An arginine on one of the target's helices, with a phenylalanine a turn further along, marked the site in this study. The target was a NUDIX hydrolase domain-containing protein from Sinorhizobium, possibly one domain of it, and the binder was a nanobody. All structures and changes in binding described here were predicted by computation, and none was measured.

Target sequence: MSPDAQKVLIYATWRGSLLVFDEPDFPEIELQVPGGTIEPGESPEGAARREFFEETGLTLPDTATQFATRDFRYGKGDREICHRRHYFHVALEGEQRQT

Starting nanobody: QVQLQESGGGLVQAGGSLRLSCAVSGITFSEYPIYWYRQAPGKQRELVAIIKTDGRGIYADSAKGRFTISRDNTKNTVYLQMDNLKPEDTAVYYCNADWEGLQYWGQGTQVTVSS

Structure prediction before any mutation:
């Protein structure tokens, strides 16, 4: 079964702290990790590199690994929507951290 | 069978311009984003720009306002126009594609910016 969308999320840690940012235009949304929708022609790894770069300005290290894939299902009207999330982790080194 | 070939590098004075090309074969070019990276001696490889399938570019802060990435789907080629070059831009520039879970790299083209 194909999902309605596929997404990546990148959990980047530095000295045990998680790289996050807020969304000031949508204050009900809690702090977010870098991520977004996988686009046409992208692998999950490619999307992770792009989303991390776009949102943090940093190059995703080659040590980043996918550690989970989970399907999230929720109702919208009389349909069930399925989003497949690909979870990546990377430990950042040095001064690449951005908060 | 996927191949990427960079060209257009060279020696240029600070403030000058270069246009790099990346010729891509072995994939359906219009369906894939293409990445430009650079690597200076002794430094980690860093992402400089991405060209998405819809033609939009995403840039490193060091490149914004100076570099422009574009694609020509009729020639299966990605371009990186580099203006107002600085000595800090000196590096080998690589193009990269991600196809079926594998990354493909060109051989690189040297860019040297003299002061």
């Amino acid at each position: 079964m194909s999902p309605d969308a596929q997404k990546v999320l990148i959990y980047a840690t530095w000295r045990g702290s998680l790289l996050v940012f807020d969304e000031p235009d949508f204050p009900e949304i809690e702090l977010q990790v870098p991520g977004g929708t996988i686009e046409p022609g992208e692998s999950p790894e490619g999307a992770a590199r792009r989303e991390f770069f776009e949102e943090t300005g940093l190059t995703l290290p080659d040590t980043a690994t996918q550690f989970a894939t989970r399907d999230f299902r929720y109702g919208k009207g009389d349909r069930e929507i399925c989003h497949r999330r690909h979870y990546f982790h990377v430990a950042l080194e040095g001064e690449q951290r951005q908060t | 069978q996927v191949q990427l070939q960079e060209s257009g590098g060279g020696l240029v004075q600070a403030g000058g311009s270069l246009r790099l090309s990346c010729a891509v074969s072995g994939i359906t070019f219009s369906e894939y984003p293409i990445y430009w990276y650079r690597q200076a001696p002794g430094k980690q490889r860093e992402l400089v720009a991405i060209i998405k399938t819809d033609g939009r570019g995403i840039y490193a802060d060091s490149a914004k306002g100076r570099f422009t990435i574009s694609r020509d789907n009729t020639k299966n080629t990605v371009y990186l126009q580099m203006d107002n070059l600085k000595p800090e831009d000196t590096a080998v520039y690589y193009c990269n594609a991600d196809w079926e879970g594998l990354q493909y790299w060109g051989q690189g083209t040297q860019v040297t910016v003299s002061s």

Residues are numbered sequentially along each chain, not by an antibody scheme. The arginine was the target's Arg49, met by the binder's Tyr35, Tyr37, Asn96, Asp98 and Gln103. Further along, the binder's Ile50 and Ile58 lay against the target's Arg50 and Phe53, while CDR1 and CDR2 reached the target loop from Glu39 to Ser43.

Every edit was made in the binder. Each variant was built on and compared with the reference, meaning the best design so far.

## Variant 1

We begin with asparagine in place of Tyr32, phenylalanine in place of Ile50 and glutamate in place of Gln103. Computed binding fell sharply, and no reliable pose emerged. The original residues had rested on the target's Gly41, Arg50 with Phe53, and Arg49, respectively. A rigid ring at position 50 may have crowded the helix, but three contact sites changed at once.

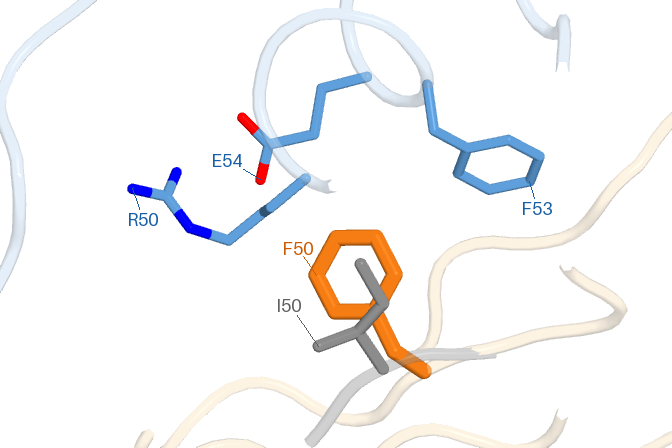
Phenylalanine in place of Ile50 near target Arg50, Phe53 and Glu54, with old side chains gray, new ones orange and target residues blue throughout the close-ups. The close-ups each come from a single predicted structure, whose polar contacts are dashed; the text goes by what most predictions agree on, which may be fewer bonds.

## Variant 2

With lysine in place of Arg56 and valine in place of Leu102, the modelled interaction got stronger. Neither position, in CDR2 and CDR3 respectively, held a steady target contact before or after, so the contacts did not explain the gain. This became the reference.

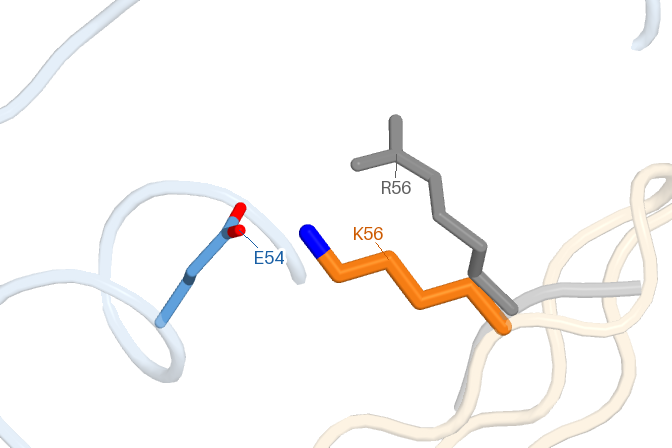
Lysine in place of Arg56, with target Glu54.

## Variant 3

Arginine in place of Pro33 and tryptophan in place of Gln103 made the nanobody far less likely to bind, by the model. Proline had leaned on the target's Glu42, and glutamine hydrogen-bonded to its Arg49 in the reference. Tryptophan lacks glutamine's accepting oxygen, though without a dependable pose that explanation remained tentative.

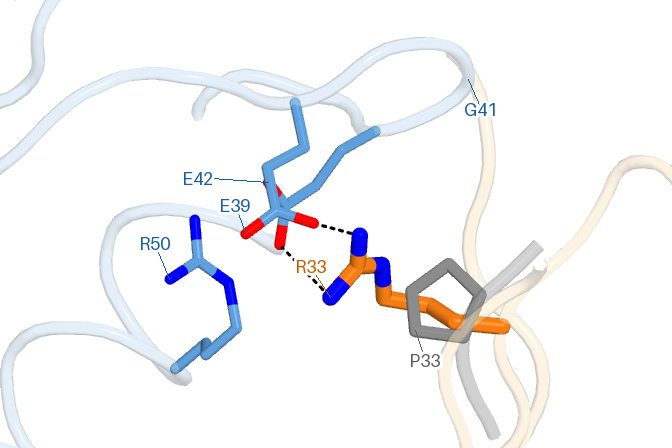
Arginine in place of Pro33, with target Glu39, Gly41, Glu42 and Arg50.

## Variant 4

Next came valine in place of Tyr32 and glutamate in place of Ile58. The modelled interaction got much weaker. Valine lost tyrosine's contact with the target's Gly41. Glutamate gave up isoleucine's packing against the target's Arg50 and Phe53 and sat beside its Glu54, where the two negative charges probably repelled.

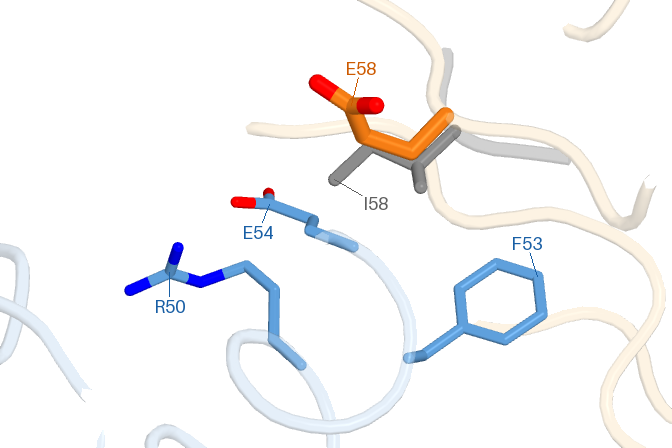
Glutamate in place of Ile58, with target Arg50, Phe53 and Glu54.

## Variant 5

Threonine in place of Tyr35, with aspartate in place of Asn96, sent computed binding far down and left the pose uncertain. Tyrosine had hydrogen-bonded to the backbone of the target's Gly46 and lain against Arg49, to which asparagine also hydrogen-bonded. Aspartate can pair with arginine in principle, but threonine was probably too short for tyrosine's job.

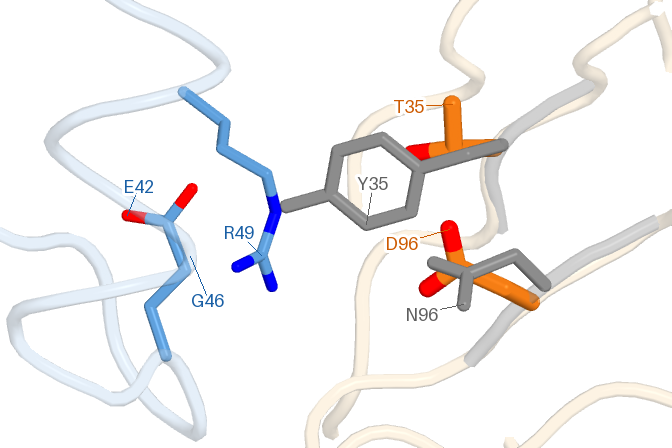
Threonine in place of Tyr35 and aspartate in place of Asn96, with target Glu42, Gly46 and Arg49.

## Variant 6

Tryptophan in place of Thr53 and asparagine in place of Gln103 left computed binding about level. Tryptophan settled against the target's Pro40, which threonine had only grazed. The shorter amide kept the hydrogen bond to the target's Arg49 but lost the packing, so a gain and a loss may have cancelled. The reference stayed.

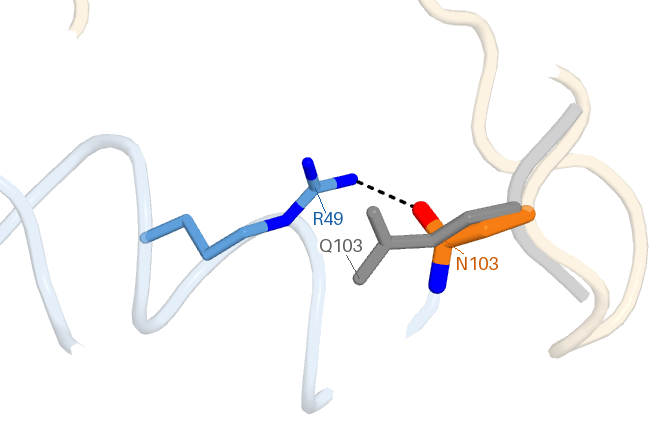
Asparagine in place of Gln103, with target Arg49.

## Variant 7

Here CDR1 took isoleucine in place of Thr28, histidine in place of Tyr32 and tyrosine in place of Pro33. The modelled interaction was essentially unchanged. The new tyrosine kept proline's contact with the target's Glu42, added Arg50 and hydrogen-bonded to Glu39. Histidine, however, only brushed the target's Gly41, and position 28 stayed out of contact. These edits were not kept.

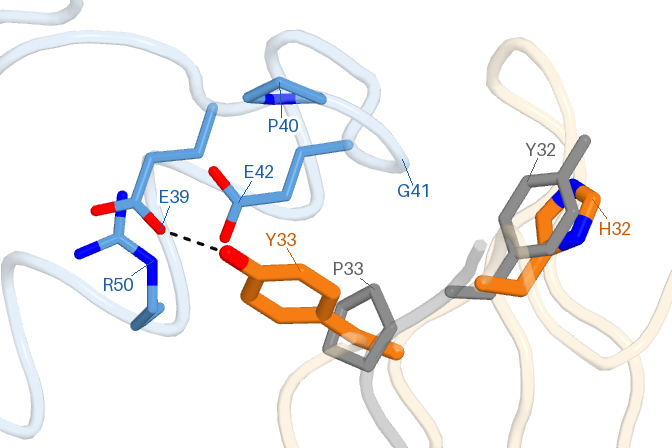
Tyrosine in place of Pro33 and histidine in place of Tyr32, with target Glu39 to Glu42 and Arg50.

## Variant 8

Leucine in place of Ile58, aspartate in place of Asn96 and aspartate in place of Gly101 brought a steep drop in computed binding. The model could not place the nanobody with confidence. Beyond altering contacts with the target's Phe53 and Arg49, the edits put an acid where glycine had skimmed the target's Ser43 and Glu45, possibly inviting repulsion.

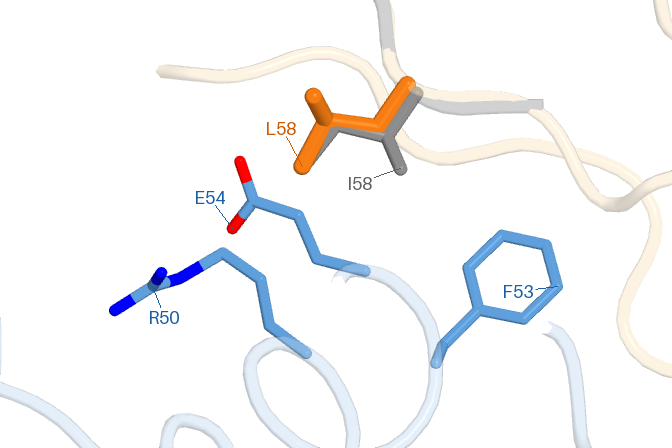
Leucine in place of Ile58, laid onto the reference pose, with target Arg50, Phe53 and Glu54.

## Variant 9

Given tryptophan in place of Tyr35 and valine in place of Ile50, the nanobody was much less likely to bind, by the model, and found no convincing pose. Tryptophan may not have reproduced tyrosine's bond to the target's Gly46 backbone, while valine offered less surface to its Arg50 and Phe53.

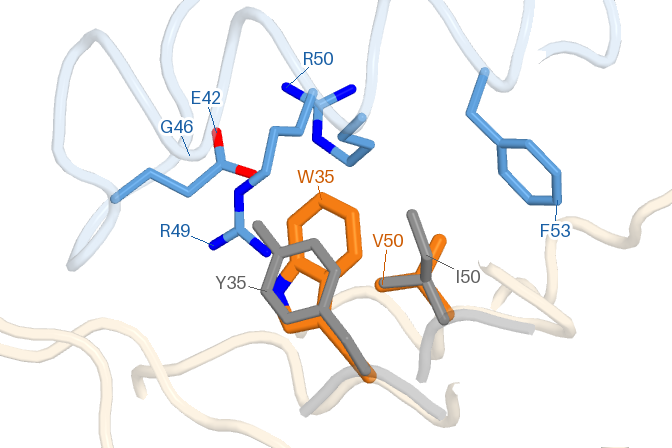
Tryptophan in place of Tyr35 and valine in place of Ile50, with target Gly46, Arg49, Arg50 and Phe53.

## Variant 10

CDR2 received aspartate in place of Thr53 and leucine in place of Tyr59. Computed binding went down heavily, with no trustworthy pose. The old residues had made only glancing contact with the target's Pro40 and Phe53, respectively, which hardly explained such a loss. An acid near the target's Glu39 may have contributed.

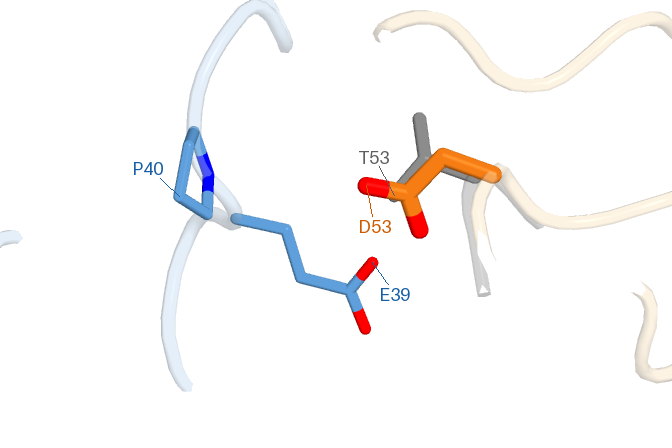
Aspartate in place of Thr53, with target Glu39 and Pro40.

## Variant 11

With glutamine in place of both Tyr35 and Asn96, and arginine in place of Gln103, the modelled interaction weakened greatly. Neither glutamine held a steady contact. The arginine formed a salt bridge with the target's Asp62 but brought positive charge beside its Arg49. The binder's Tyr37 and Asp98 lost hydrogen bonds too, suggesting that this network worked as a unit.

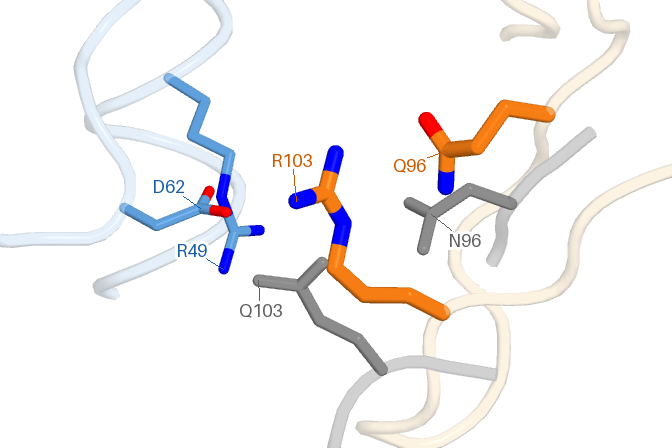
Arginine in place of Gln103 and glutamine in place of Asn96, with target Arg49 and Asp62.

## Variant 12

Phenylalanine in place of Tyr35 and glutamine in place of Asn96 lowered computed binding by a wide margin, leaving the pose unresolved. Phenylalanine lacked the hydroxyl that had reached the target's Gly46, and glutamine lengthened the amide that had met its Arg49. The inference was that exact geometry mattered, at one position or both.

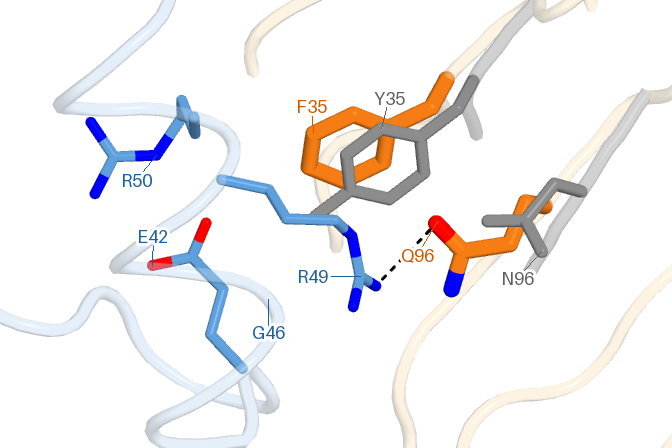
Phenylalanine in place of Tyr35 and glutamine in place of Asn96, with target Gly46 and Arg49.

## Variant 13

Serine in place of Thr53 and valine in place of Ile58 made the modelled interaction weaker. Serine lost the faint contact with the target's Pro40, and valine still met its Phe53 and Glu54 but no longer Arg50. A new salt bridge from the binder's Lys52 to the target's Glu54 apparently did not compensate.

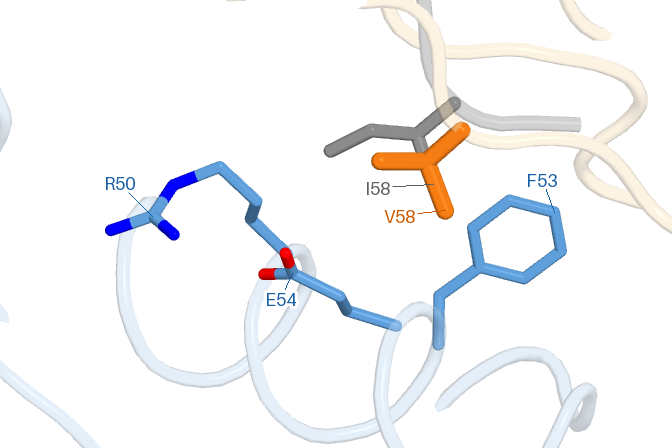
Valine in place of Ile58, with target Arg50, Phe53 and Glu54.

## Variant 14

Arginine in place of Tyr35, leucine in place of Ile50 and valine in place of Asn96 left the nanobody far less likely to bind, by the model. No pose was credible, but positive charge where tyrosine had met the target's Arg49 was a plausible liability. Valine's side chain also could not make asparagine's hydrogen bond.

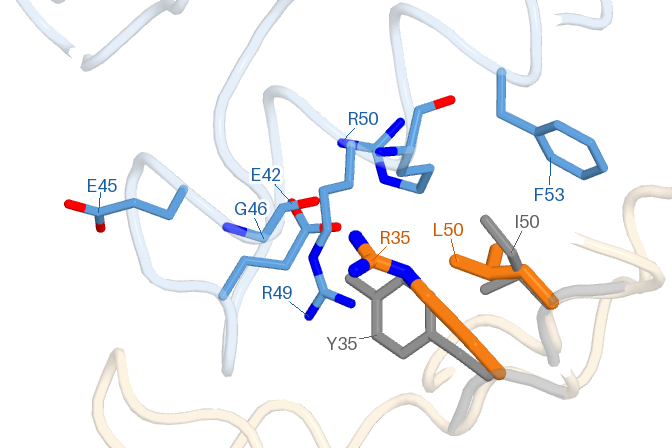
Arginine in place of Tyr35 and leucine in place of Ile50, laid onto the reference pose, with target Gly46, Arg49, Arg50 and Phe53.

## Variant 15

With isoleucine in place of Thr28, lysine in place of Tyr32 and aspartate in place of Trp99, computed binding went up. Positions 28 and 99 had no steady contact either way, lysine only grazed the target's Gly41, and the binder's Asp98 lost its hydrogen bond to the target's Gly46 backbone. The contacts left the gain unexplained, though lysine may have suited the acidic loop. All three edits entered the reference.

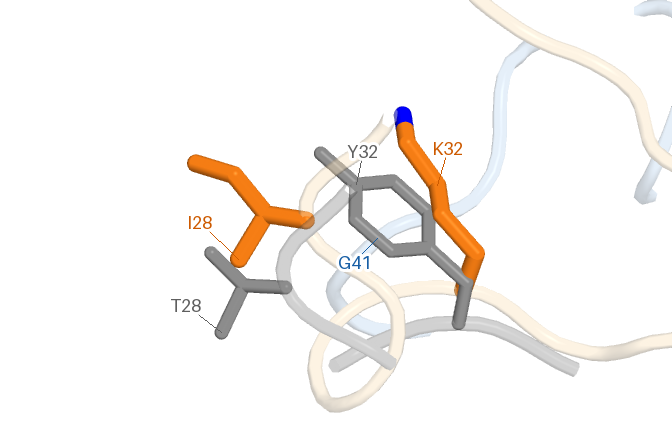
Lysine in place of Tyr32 and isoleucine in place of Thr28, with target Gly41.

## Variant 16

Histidine in place of Pro33 and arginine in place of Val102 strengthened the modelled interaction. Histidine kept the packing against the target's Glu42 and added a hydrogen bond to Glu39. Position 102 stayed out of contact, and the binder's Lys52 came near the like-charged target Arg50. The new bond may have helped, although tyrosine had made one in variant 7 without a net gain. Both edits were carried forward.

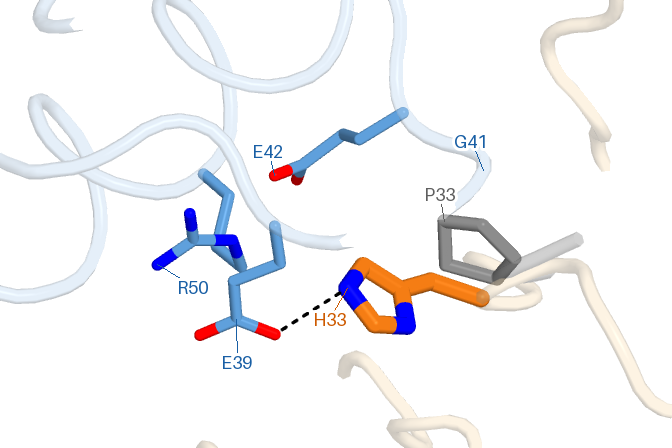
Histidine in place of Pro33, with target Glu39, Gly41, Glu42 and Arg50.

## Variant 17

Phenylalanine in place of Lys52 and methionine in place of Ile58 drove computed binding sharply down, and no firm pose remained. Phenylalanine could not keep lysine's salt bridge to the target's Glu39, and flexible methionine may have fitted its Arg50 and Phe53 less snugly than isoleucine.

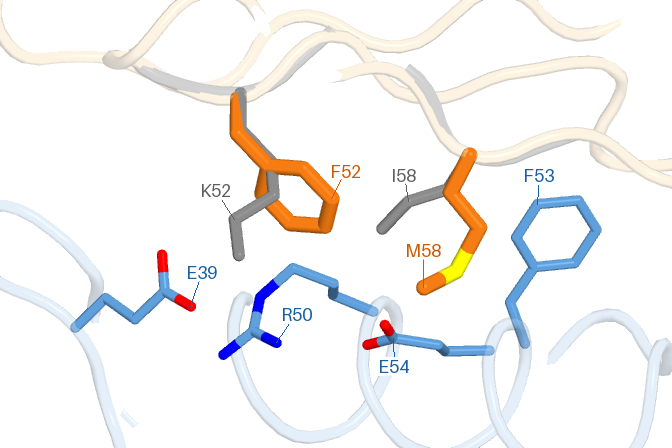
Methionine in place of Ile58 and phenylalanine in place of Lys52, laid onto the reference pose, with target Glu39, Arg50, Phe53 and Glu54.

## What the predictions favored

The best design was variant 16: QVQLQESGGGLVQAGGSLRLSCAVSGIIFSEKHIYWYRQAPGKQRELVAIIKTDGKGIYADSAKGRFTISRDNTKNTVYLQMDNLKPEDTAVYYCNADDEGRQYWGQGTQVTVSS

It carried Ile28, Lys32, His33, Lys56, Asp99 and Arg102, and was far more likely to bind than the start, by the model. Its interface was predicted with moderate confidence, and Lys32 now hydrogen-bonded to the target's Gly41 backbone.

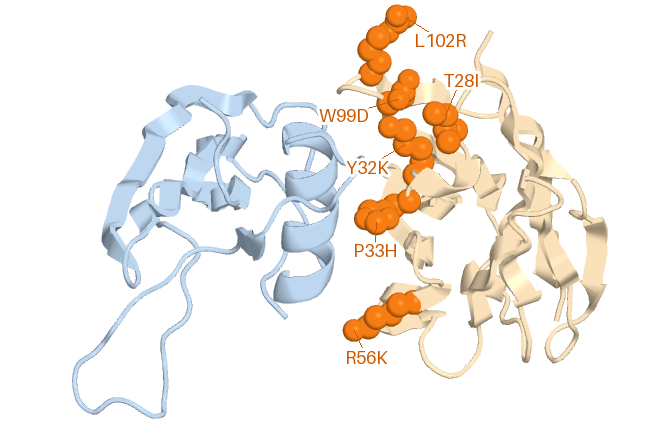
The final complex, with the target pale blue, the binder pale orange and side chains differing from the start as orange spheres.

Since edits always came in groups, no single one was proven responsible. Around the target's Arg49, the predictions favored keeping the binder's Tyr35, Tyr37, Asn96 and Asp98, with an amide at 103, all offering oxygens for hydrogen bonds. Over the target's Arg50 and Phe53, they favored isoleucine at binder positions 50 and 58. The framework's Leu47 and Ala60 also covered Phe53, and its Arg45 paired with the target's Asp62, though these three were never varied.

Along the target's acidic loop, the predictions favored hydrogen-bond donors: the binder's Lys32, His33 and Lys52. They argued against acids beside the target's glutamates, positive charge beside its Arg49, and even conservative swaps at binder positions 35, 50, 58 and 96. The predicted gains came with edits at the rim or out of contact, while that core stayed in place.